Side-chain chemistry at a nanobody interface with a YcgL domain

A surface that interleaves acidic side chains, exposed backbone and small nonpolar patches sets a binder competing tasks: it must cover the nonpolar atoms while compensating the polar groups for the water they lose. The bacterial YcgL domain-containing protein CSA09_01350 presents such a site, here to a nanobody.

Target sequence: MQCTVYKSTKKQDAYIYIAIKDDFSCVPESLLKLFGEPVHVMDLDLQPERKLAQEKTAEVLQNLGEQGWHLQMPRENNWGMIKH

Starting nanobody: QVQLVESGGGPVEAGGSLRLSCAASGRTFERYQFAWFRQAPGKEREFLSVLNAKTGRSSIADSVKGRFTMSRDPAKITVYLQMNGLKPEDTAVYYCAALDTAAARKSGGGRPKRDWGQGTQVTVSS

Structure prediction before any mutation:
Amino acid sequence: MQCTVYKSTKKQDAYIYIAIKDDFSCVPESLLKLFGEPVHVMDLDLQPERKLAQEKTAEVLQNLGEQGWHLQMPRENNWGMIKH
Amino acid sequence: QVQLVESGGGPVEAGGSLRLSCAASGRTFERYQFAWFRQAPGKEREFLSVLNAKTGRSSIADSVKGRFTMSRDPAKITVYLQMNGLKPEDTAVYYCAALDTAAARKSGGGRPKRDWGQGTQVTVSS
């Protein structure tokens, strides 16, 4: 699945995946306010077998398909805590 | 909320083509992001394509890129899935889904709710 990755200008190491390039129409306004102006990082051909550094590929694909975006928050220095 | 009715499925021989339709009713067509999914027996639902109804911009899953194309007709309040070069492995129930982008933007961080059609069966014989 083609998608586009943007980084946050307000939260260090936060990224958002967008199913339709440059289309933030499905992203909650409150999330975008906290995220800041998105900065393009890369276009990505995300396949089920592709490994991501900090995310489960299946979860990213599901969110892209169901809501049009996926938010990757920075990995906190927490001892085994589950993000989310 | 939007009501969705898929049509255009049916039996087809391998190598054939079908055009699926998803007719929407109710609110303004341009508020929605539409998507196509499919589900084969015993398998998880697979994403195929997504389209912004206002702009006509779309994205398509790599598994069907080059064979399937998503499009819209705002006058008929309808989105389409053109399926070419059909294979037996394309046999599935095909679903249309819609997400209200205005509600999603104003959710305050709540989860968007997707509306689903009932599905249309596509059966590809070898």

All structures and outcomes here come from prediction rather than measurement. Residues are numbered sequentially along each chain. Each variant is built on and compared with the template, the best design so far, which is initially the starting nanobody.

S59D+G109Y+P112V replaces Ser59 in CDR2, which hydrogen-bonds to the target backbone at Gln2 and Ala19. In CDR3, Gly109 grazes target Pro28 and Ser30, and Pro112 has no steady partner. With these changes, the binder is expected to bind far less tightly. No reliable complex emerges, so the cause is uncertain, although aspartate cannot replace a hydroxyl as a hydrogen-bond donor.

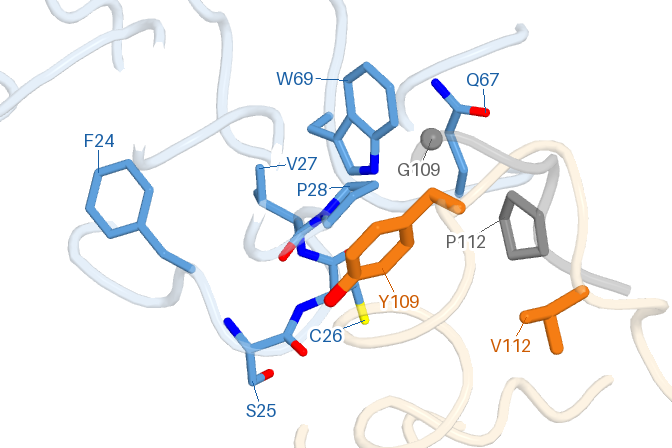
G109Y and P112V are laid onto the template's pose near target Cys26, Pro28 and Gln67, with old side chains gray, new ones orange and target residues blue. Here and below, any dashes link polar atoms that lie close in one sampled model; the description keeps to bonds found in a majority of the models.

L51M+R57Y+S59A alters CDR2 at Ser59, at Leu51, which brushes target Ile20, and at Arg57, which hydrogen-bonds to the backbone of target Lys21. The combination seems to hurt predicted binding. All three new residues only skim target Ile20, with Ala59 also near target Ala19, so the lost backbone bonds are a plausible cause.

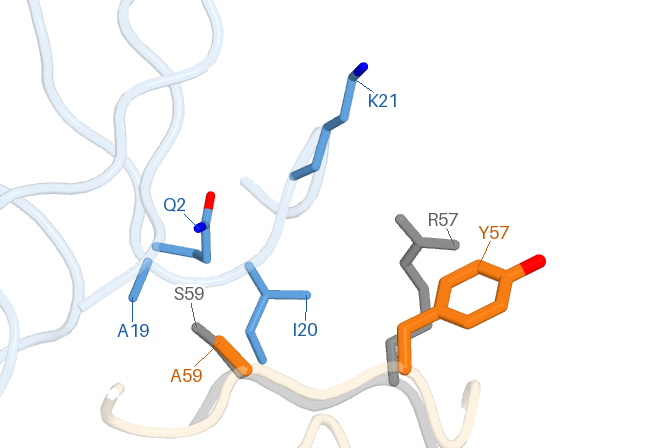
S59A and R57Y appear with target Gln2, Ala19, Ile20 and Lys21.

R57L+A104T+R105Y changes Arg57 and two CDR3 residues: Ala104 rests on target Cys26, while Arg105 lies against target Ser25 and Glu29 and bonds to the backbone of each. This set probably impairs modelled binding severely. The binder has no dependable placement, and the three effects cannot be separated.

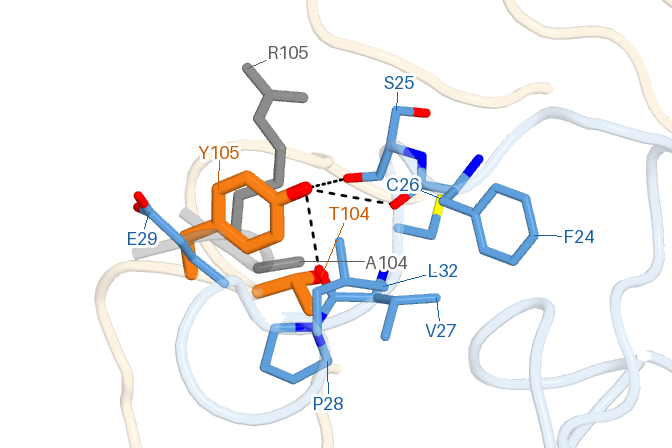
R105Y and A104T appear with target Ser25, Cys26 and Glu29.

Q33H replaces a CDR1 glutamine lying against target Cys26. With Q33H, the binder is expected to bind more tightly, and this variant becomes the template. His33 keeps that contact and adds hydrogen bonds to target Asp23 and Ser25. Its ring, able to donate and accept hydrogen bonds, apparently suits this loop well enough to offset losses elsewhere: binder Phe37 leaves target Gly65, and binder Asn52 loses some contact with target Asp23 and Ser25.

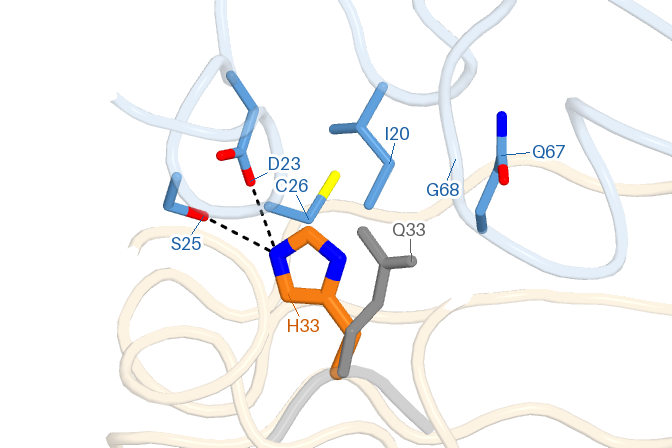
Q33H appears with target Asp23, Ser25 and Cys26.

H33L+R57S+S59Y+G108Q replaces that histidine, the backbone-binding Arg57 and Ser59, and Gly108 in CDR3, which grazes target Ser30. The changes seem to hurt predicted binding greatly. No convincing complex forms, perhaps because leucine cannot make histidine's hydrogen bonds and tyrosine needs more room than serine.

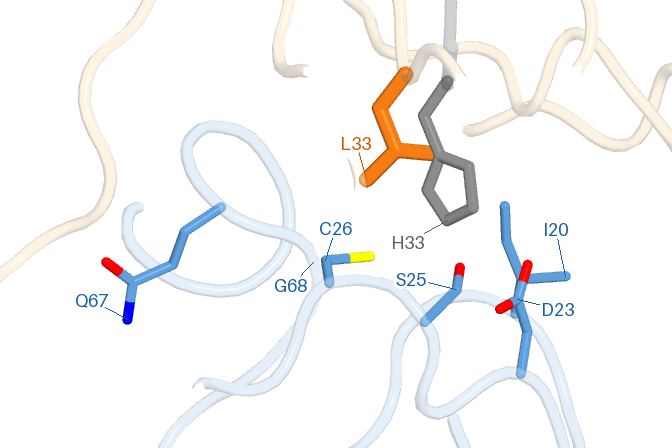
H33L appears with target Asp23, Ser25 and Cys26.

R57S+R105K+R111N removes three arginines, including Arg111 in CDR3, which hydrogen-bonds to target Asn63 and forms a salt bridge with target Glu66. It probably impairs computed binding. Ser57 loses the bond to target Lys21, Lys105 keeps its packing but loses the bond to target Ser25, and Asn111 bonds to target Gln67 instead. Binder Phe37 regains target Gly65, which presumably cannot repay the lost bonds and positive charge.

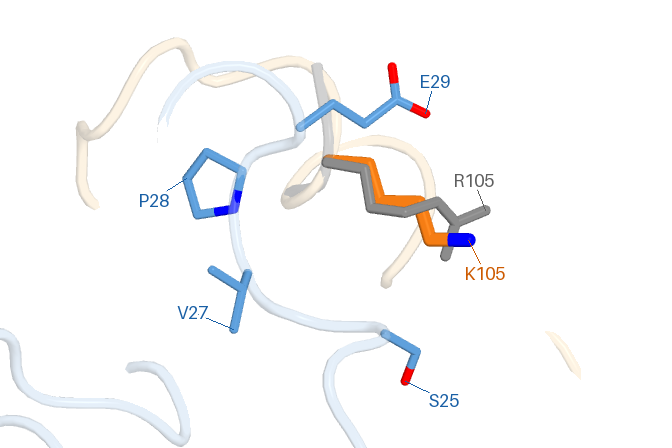
R105K appears with target Ser25 and Glu29.

R57A+R105K+R114Y again replaces Arg57 and Arg105, now with Arg114 in CDR3, which bonds to the target backbone at Gly65 and Glu66. The binder is expected to bind much less tightly. Its position is unresolved; since Lys105 allows a defined complex in the preceding variant, suspicion falls on the other changes or their combination.

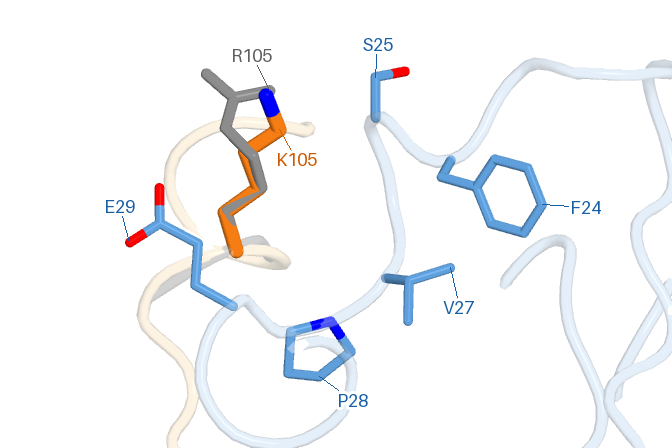
R105K appears with target Phe24, Ser25 and Glu29.

H33T+A104Q+R111Q changes His33 and Ala104, both on target Cys26, and the salt-bridging Arg111. This seems to hurt modelled binding badly. Gln104 gains bonds to the target backbone at Cys26 and Gln67, but Thr33 retains only its packing, Gln111 disengages, and binder Arg105 loses its bond to target Ser25, which binder Asn52 now engages. The new bonds appear to be poor substitutes for the old.

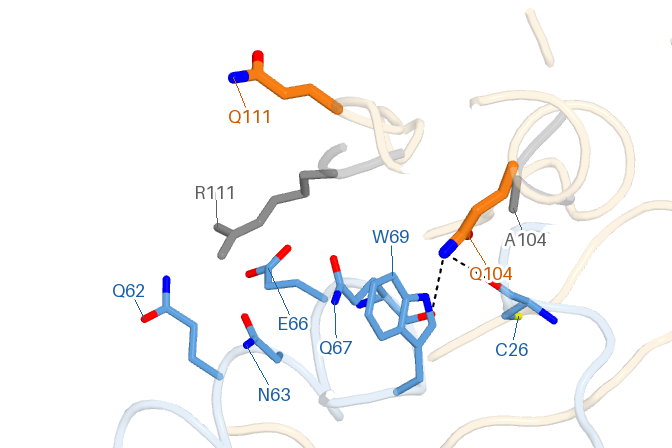
A104Q and R111Q appear with target Cys26, Asn63, Glu66 and Gln67.

N52S+R57Q+L99R+G108S spans two loops. In CDR2, Asn52 bonds to target Asp23 and Arg57 to target Lys21; in CDR3, Leu99 rests on target Gln67 and Gly108 is peripheral. The set probably improves predicted binding, and all four changes enter the template. Arg99 lies against target Cys26 and Gln67 and bonds to the backbone of target Glu66, while Gln57 settles on target Ile20. Ser52 makes only faint contact, Ser108 makes no steady one, and binder Arg105 loses its bond to target Ser25. Arginine's pairing of a nonpolar stem with a donor tip is an attractive explanation, though its effect is not isolated.

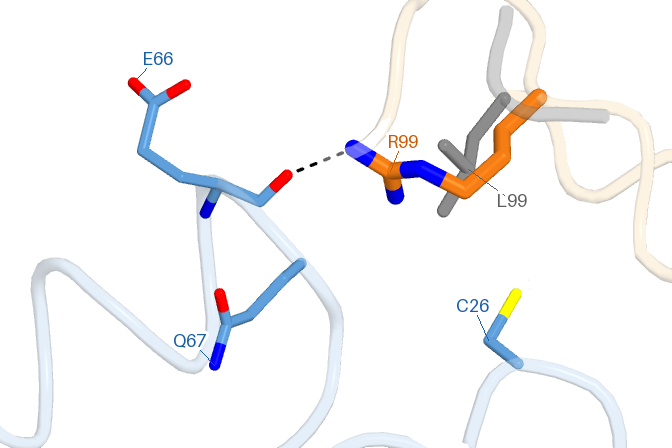
L99R appears with target Cys26, Glu66 and Gln67.

H33N+S52N+R99L+A103E reverses two of those changes and also replaces the hydrogen-bonding His33 and Ala103, a CDR3 residue without a steady partner. The binder is expected to bind far less tightly. Asn52 bonds to target Asp23 and Ser25, but Asn33 and Leu99 offer only packing, and the salt bridge from binder Lys65 to target Asp45 disappears. Bonds from position 52 apparently cannot compensate.

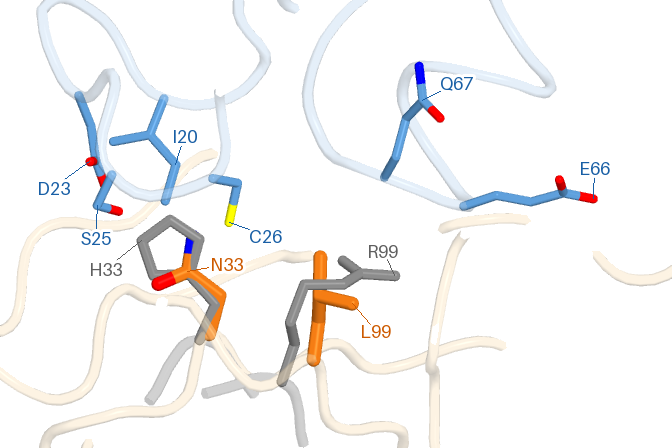
H33N and R99L appear with target Asp23, Ser25, Cys26 and Glu66.

V50E+S59R+R105N changes Val50, which sits against target Ile20 from CDR2, along with the backbone partners Ser59 and Arg105. The changes seem to hurt greatly in the prediction. No credible arrangement is found; a charge against isoleucine and crowding at position 59 are both possible causes.

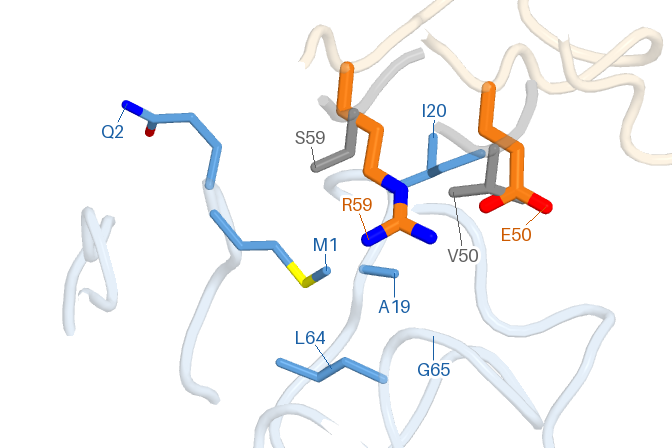
S59R and V50E appear with target Gln2, Ala19 and Ile20.

S107V replaces a CDR3 serine that brushes target Pro28 and Ser30. It probably makes little difference to computed binding, and the template stays. Valine makes the same glancing contacts, as might be expected at an interface's edge. Binder Arg105 gains a salt bridge with target Glu29, while binder Arg114 loses its packing against target Glu66.

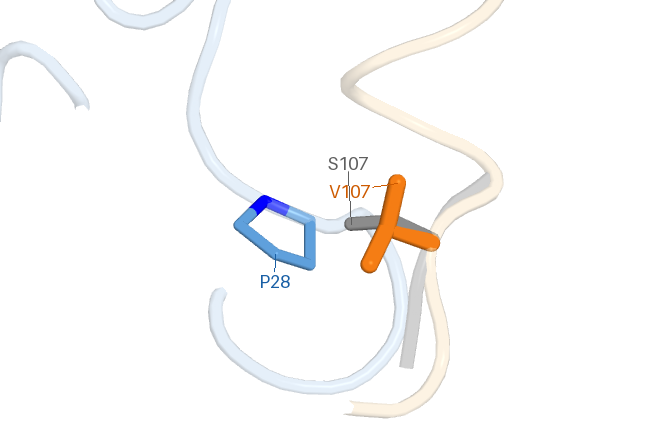
S107V appears with target Pro28.

S59F alone replaces the serine bonded to target Gln2 and Ala19. With S59F, the binder is expected to bind far less tightly. No reliable complex remains, and here a single change is responsible. Phenylalanine lacks the hydroxyl and is probably too large to fit so near the target backbone.

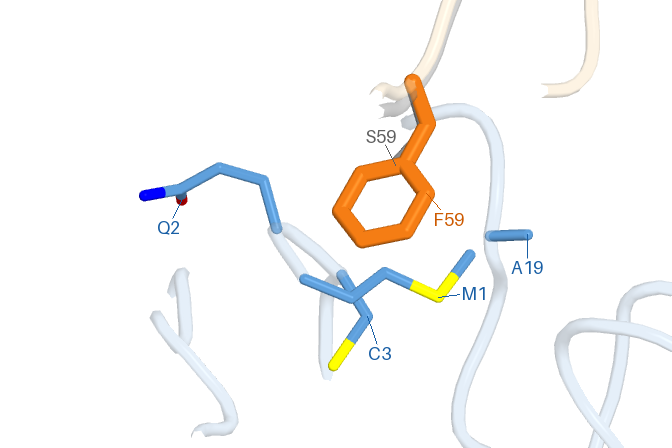
S59F is laid onto the template's pose near target Met1, Gln2 and Ala19.

S52R+T101Y+S107L changes Thr101 in CDR3, which rests on target Ser25 and Cys26, and two lightly engaged serines. This seems to hurt predicted binding severely. The binder cannot be placed with confidence, possibly because arginine and tyrosine crowd the target loop.

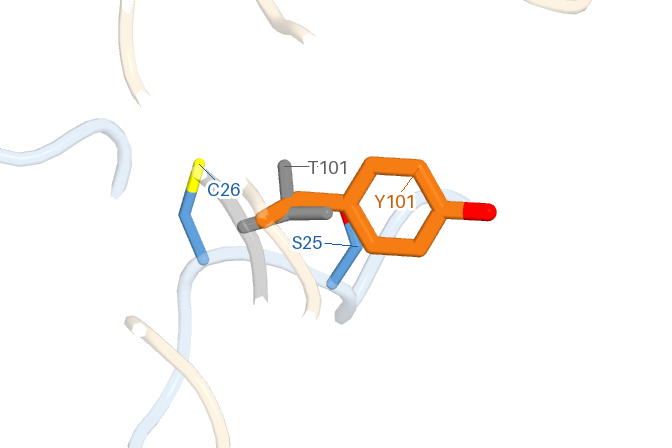
T101Y appears with target Ser25 and Cys26.

S52N+R99I+A102V+R114Y replaces both arginines bonded to the backbone of target Glu66, together with Ser52 and the unengaged CDR3 residue Ala102. It probably impairs modelled binding greatly. Ile99 makes only faint contact, Val102 stays free, and Tyr114 bonds to target Gly65 but merely leans on Glu66. These lost bonds may outweigh new ones from binder Asn52, Gln57 and Asp62 to target Asp23, Lys21 and Met1, respectively.

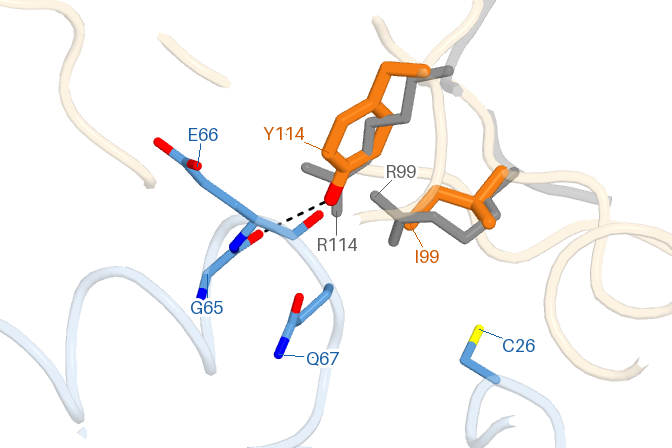
R114Y and R99I appear with target Cys26, Gly65, Glu66 and Gln67.

S52H+R105S+S107R+G109S changes Arg105, on target Ser25 and Glu29, along with Ser52, near target Asp23, and two residues skimming target Pro28. The binder is expected to bind much less tightly. Without a trustworthy structure, lost packing at position 105 and added bulk at position 52 remain conjectures.

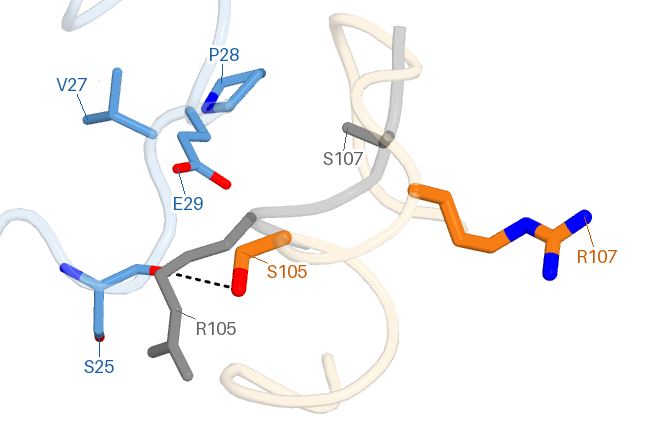
R105S and S107R appear with target Ser25, Pro28 and Glu29.

A103E+S107V+P112S lies within CDR3, where Ala103 has no steady partner, Ser107 brushes target Pro28 and Ser30, and Pro112 now grazes target Gln67. The changes seem to help predicted binding, and all three are carried forward. Glu103 and Ser112 make no lasting contact and Val107 stays marginal, so their own contacts do not explain the gain. Binder Arg111 acquires a bond to target Gln67, perhaps through an adjustment of the loop.

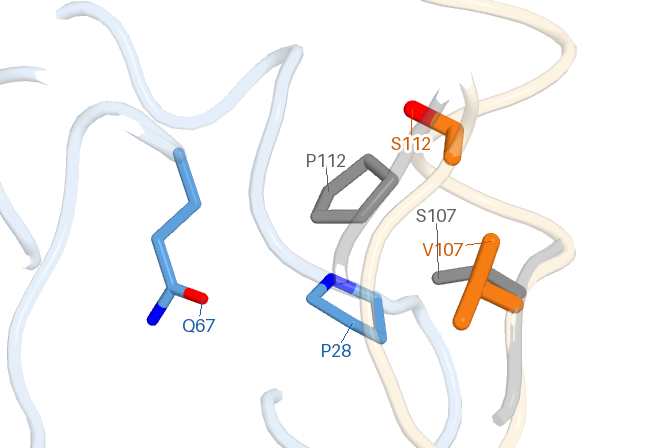
S107V and P112S appear with target Pro28 and Gln67.

H33T+S59L+A104L changes His33, which now also touches target Ile20, the backbone partner Ser59, and Ala104 on target Cys26. It probably impairs computed binding severely. No settled complex is obtained, consistent with every other large replacement for Ser59, although losing the histidine may contribute.

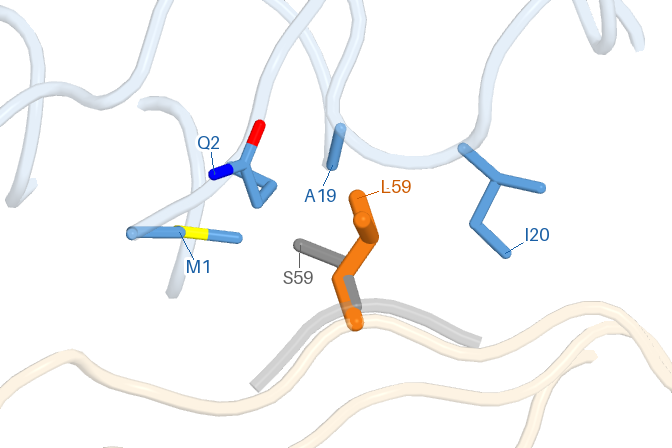
S59L is laid onto the template's pose near target Gln2, Ala19 and Ile20.

S52N+R99L+V107S restores the starting residues at two lightly engaged positions and at Arg99, which contacts target Cys26 and Glu66. The binder is expected to bind far less tightly. Asn52 bonds to target Asp23, Ser107 stays marginal, and Leu99 rests on target Gln67 without a backbone bond. Binder Lys65 loses its salt bridge, while binder Arg111 trades packing for a salt bridge with target Glu66. Since S107V alone is roughly neutral on an earlier template, positions 52 and 99 are the likelier causes.

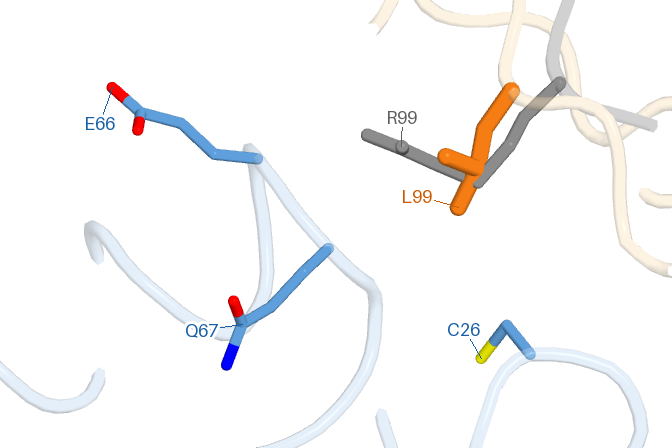
R99L appears with target Cys26, Glu66 and Gln67.

The best design overall carries Q33H+N52S+R57Q+L99R+A103E+S107V+G108S+P112S. Its interface is modelled with confidence, and it is predicted to bind far better than the starting nanobody.

Final sequence: QVQLVESGGGPVEAGGSLRLSCAASGRTFERYHFAWFRQAPGKEREFLSVLSAKTGQSSIADSVKGRFTMSRDPAKITVYLQMNGLKPEDTAVYYCAARDTAEARKVSGGRSKRDWGQGTQVTVSS

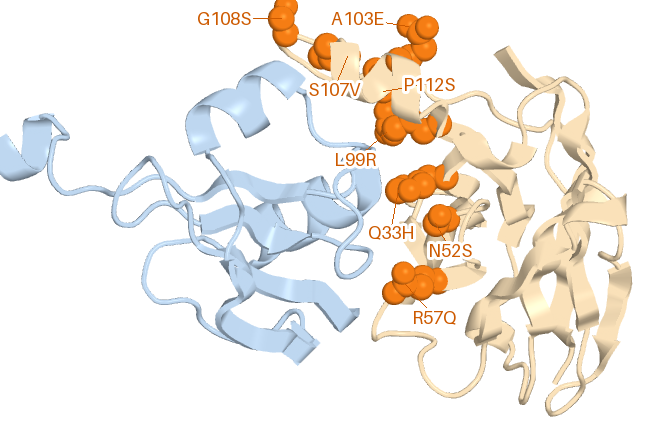
The final complex shows the target in pale blue and the binder in pale orange, with side chains that differ from the start as orange spheres.

The predictions favor a binder that hydrogen-bonds to the target's exposed backbone while covering target Ile20 and Cys26. The clearest preferences, each supported by a single change, are histidine at binder position 33, engaging target Asp23 and Ser25, and serine at position 59, against the backbone of target Gln2 and Ala19.

Combined changes suggest keeping binder arginines at 99, 111 and 114 around target Glu66, and at 105 beside target Ser25 and Glu29, although the benefit of Arg99 is never separated from that of Ser52. Compact binder residues Val50, Thr101 and Ala104 supply packing, joined by Gln57 on target Ile20 and framework Phe47 on target Met1 and Gly65. The predictions disfavor bulk at position 59 and, less certainly, bulk at 52 or 101, charge at 50, and a purely nonpolar side chain at 99.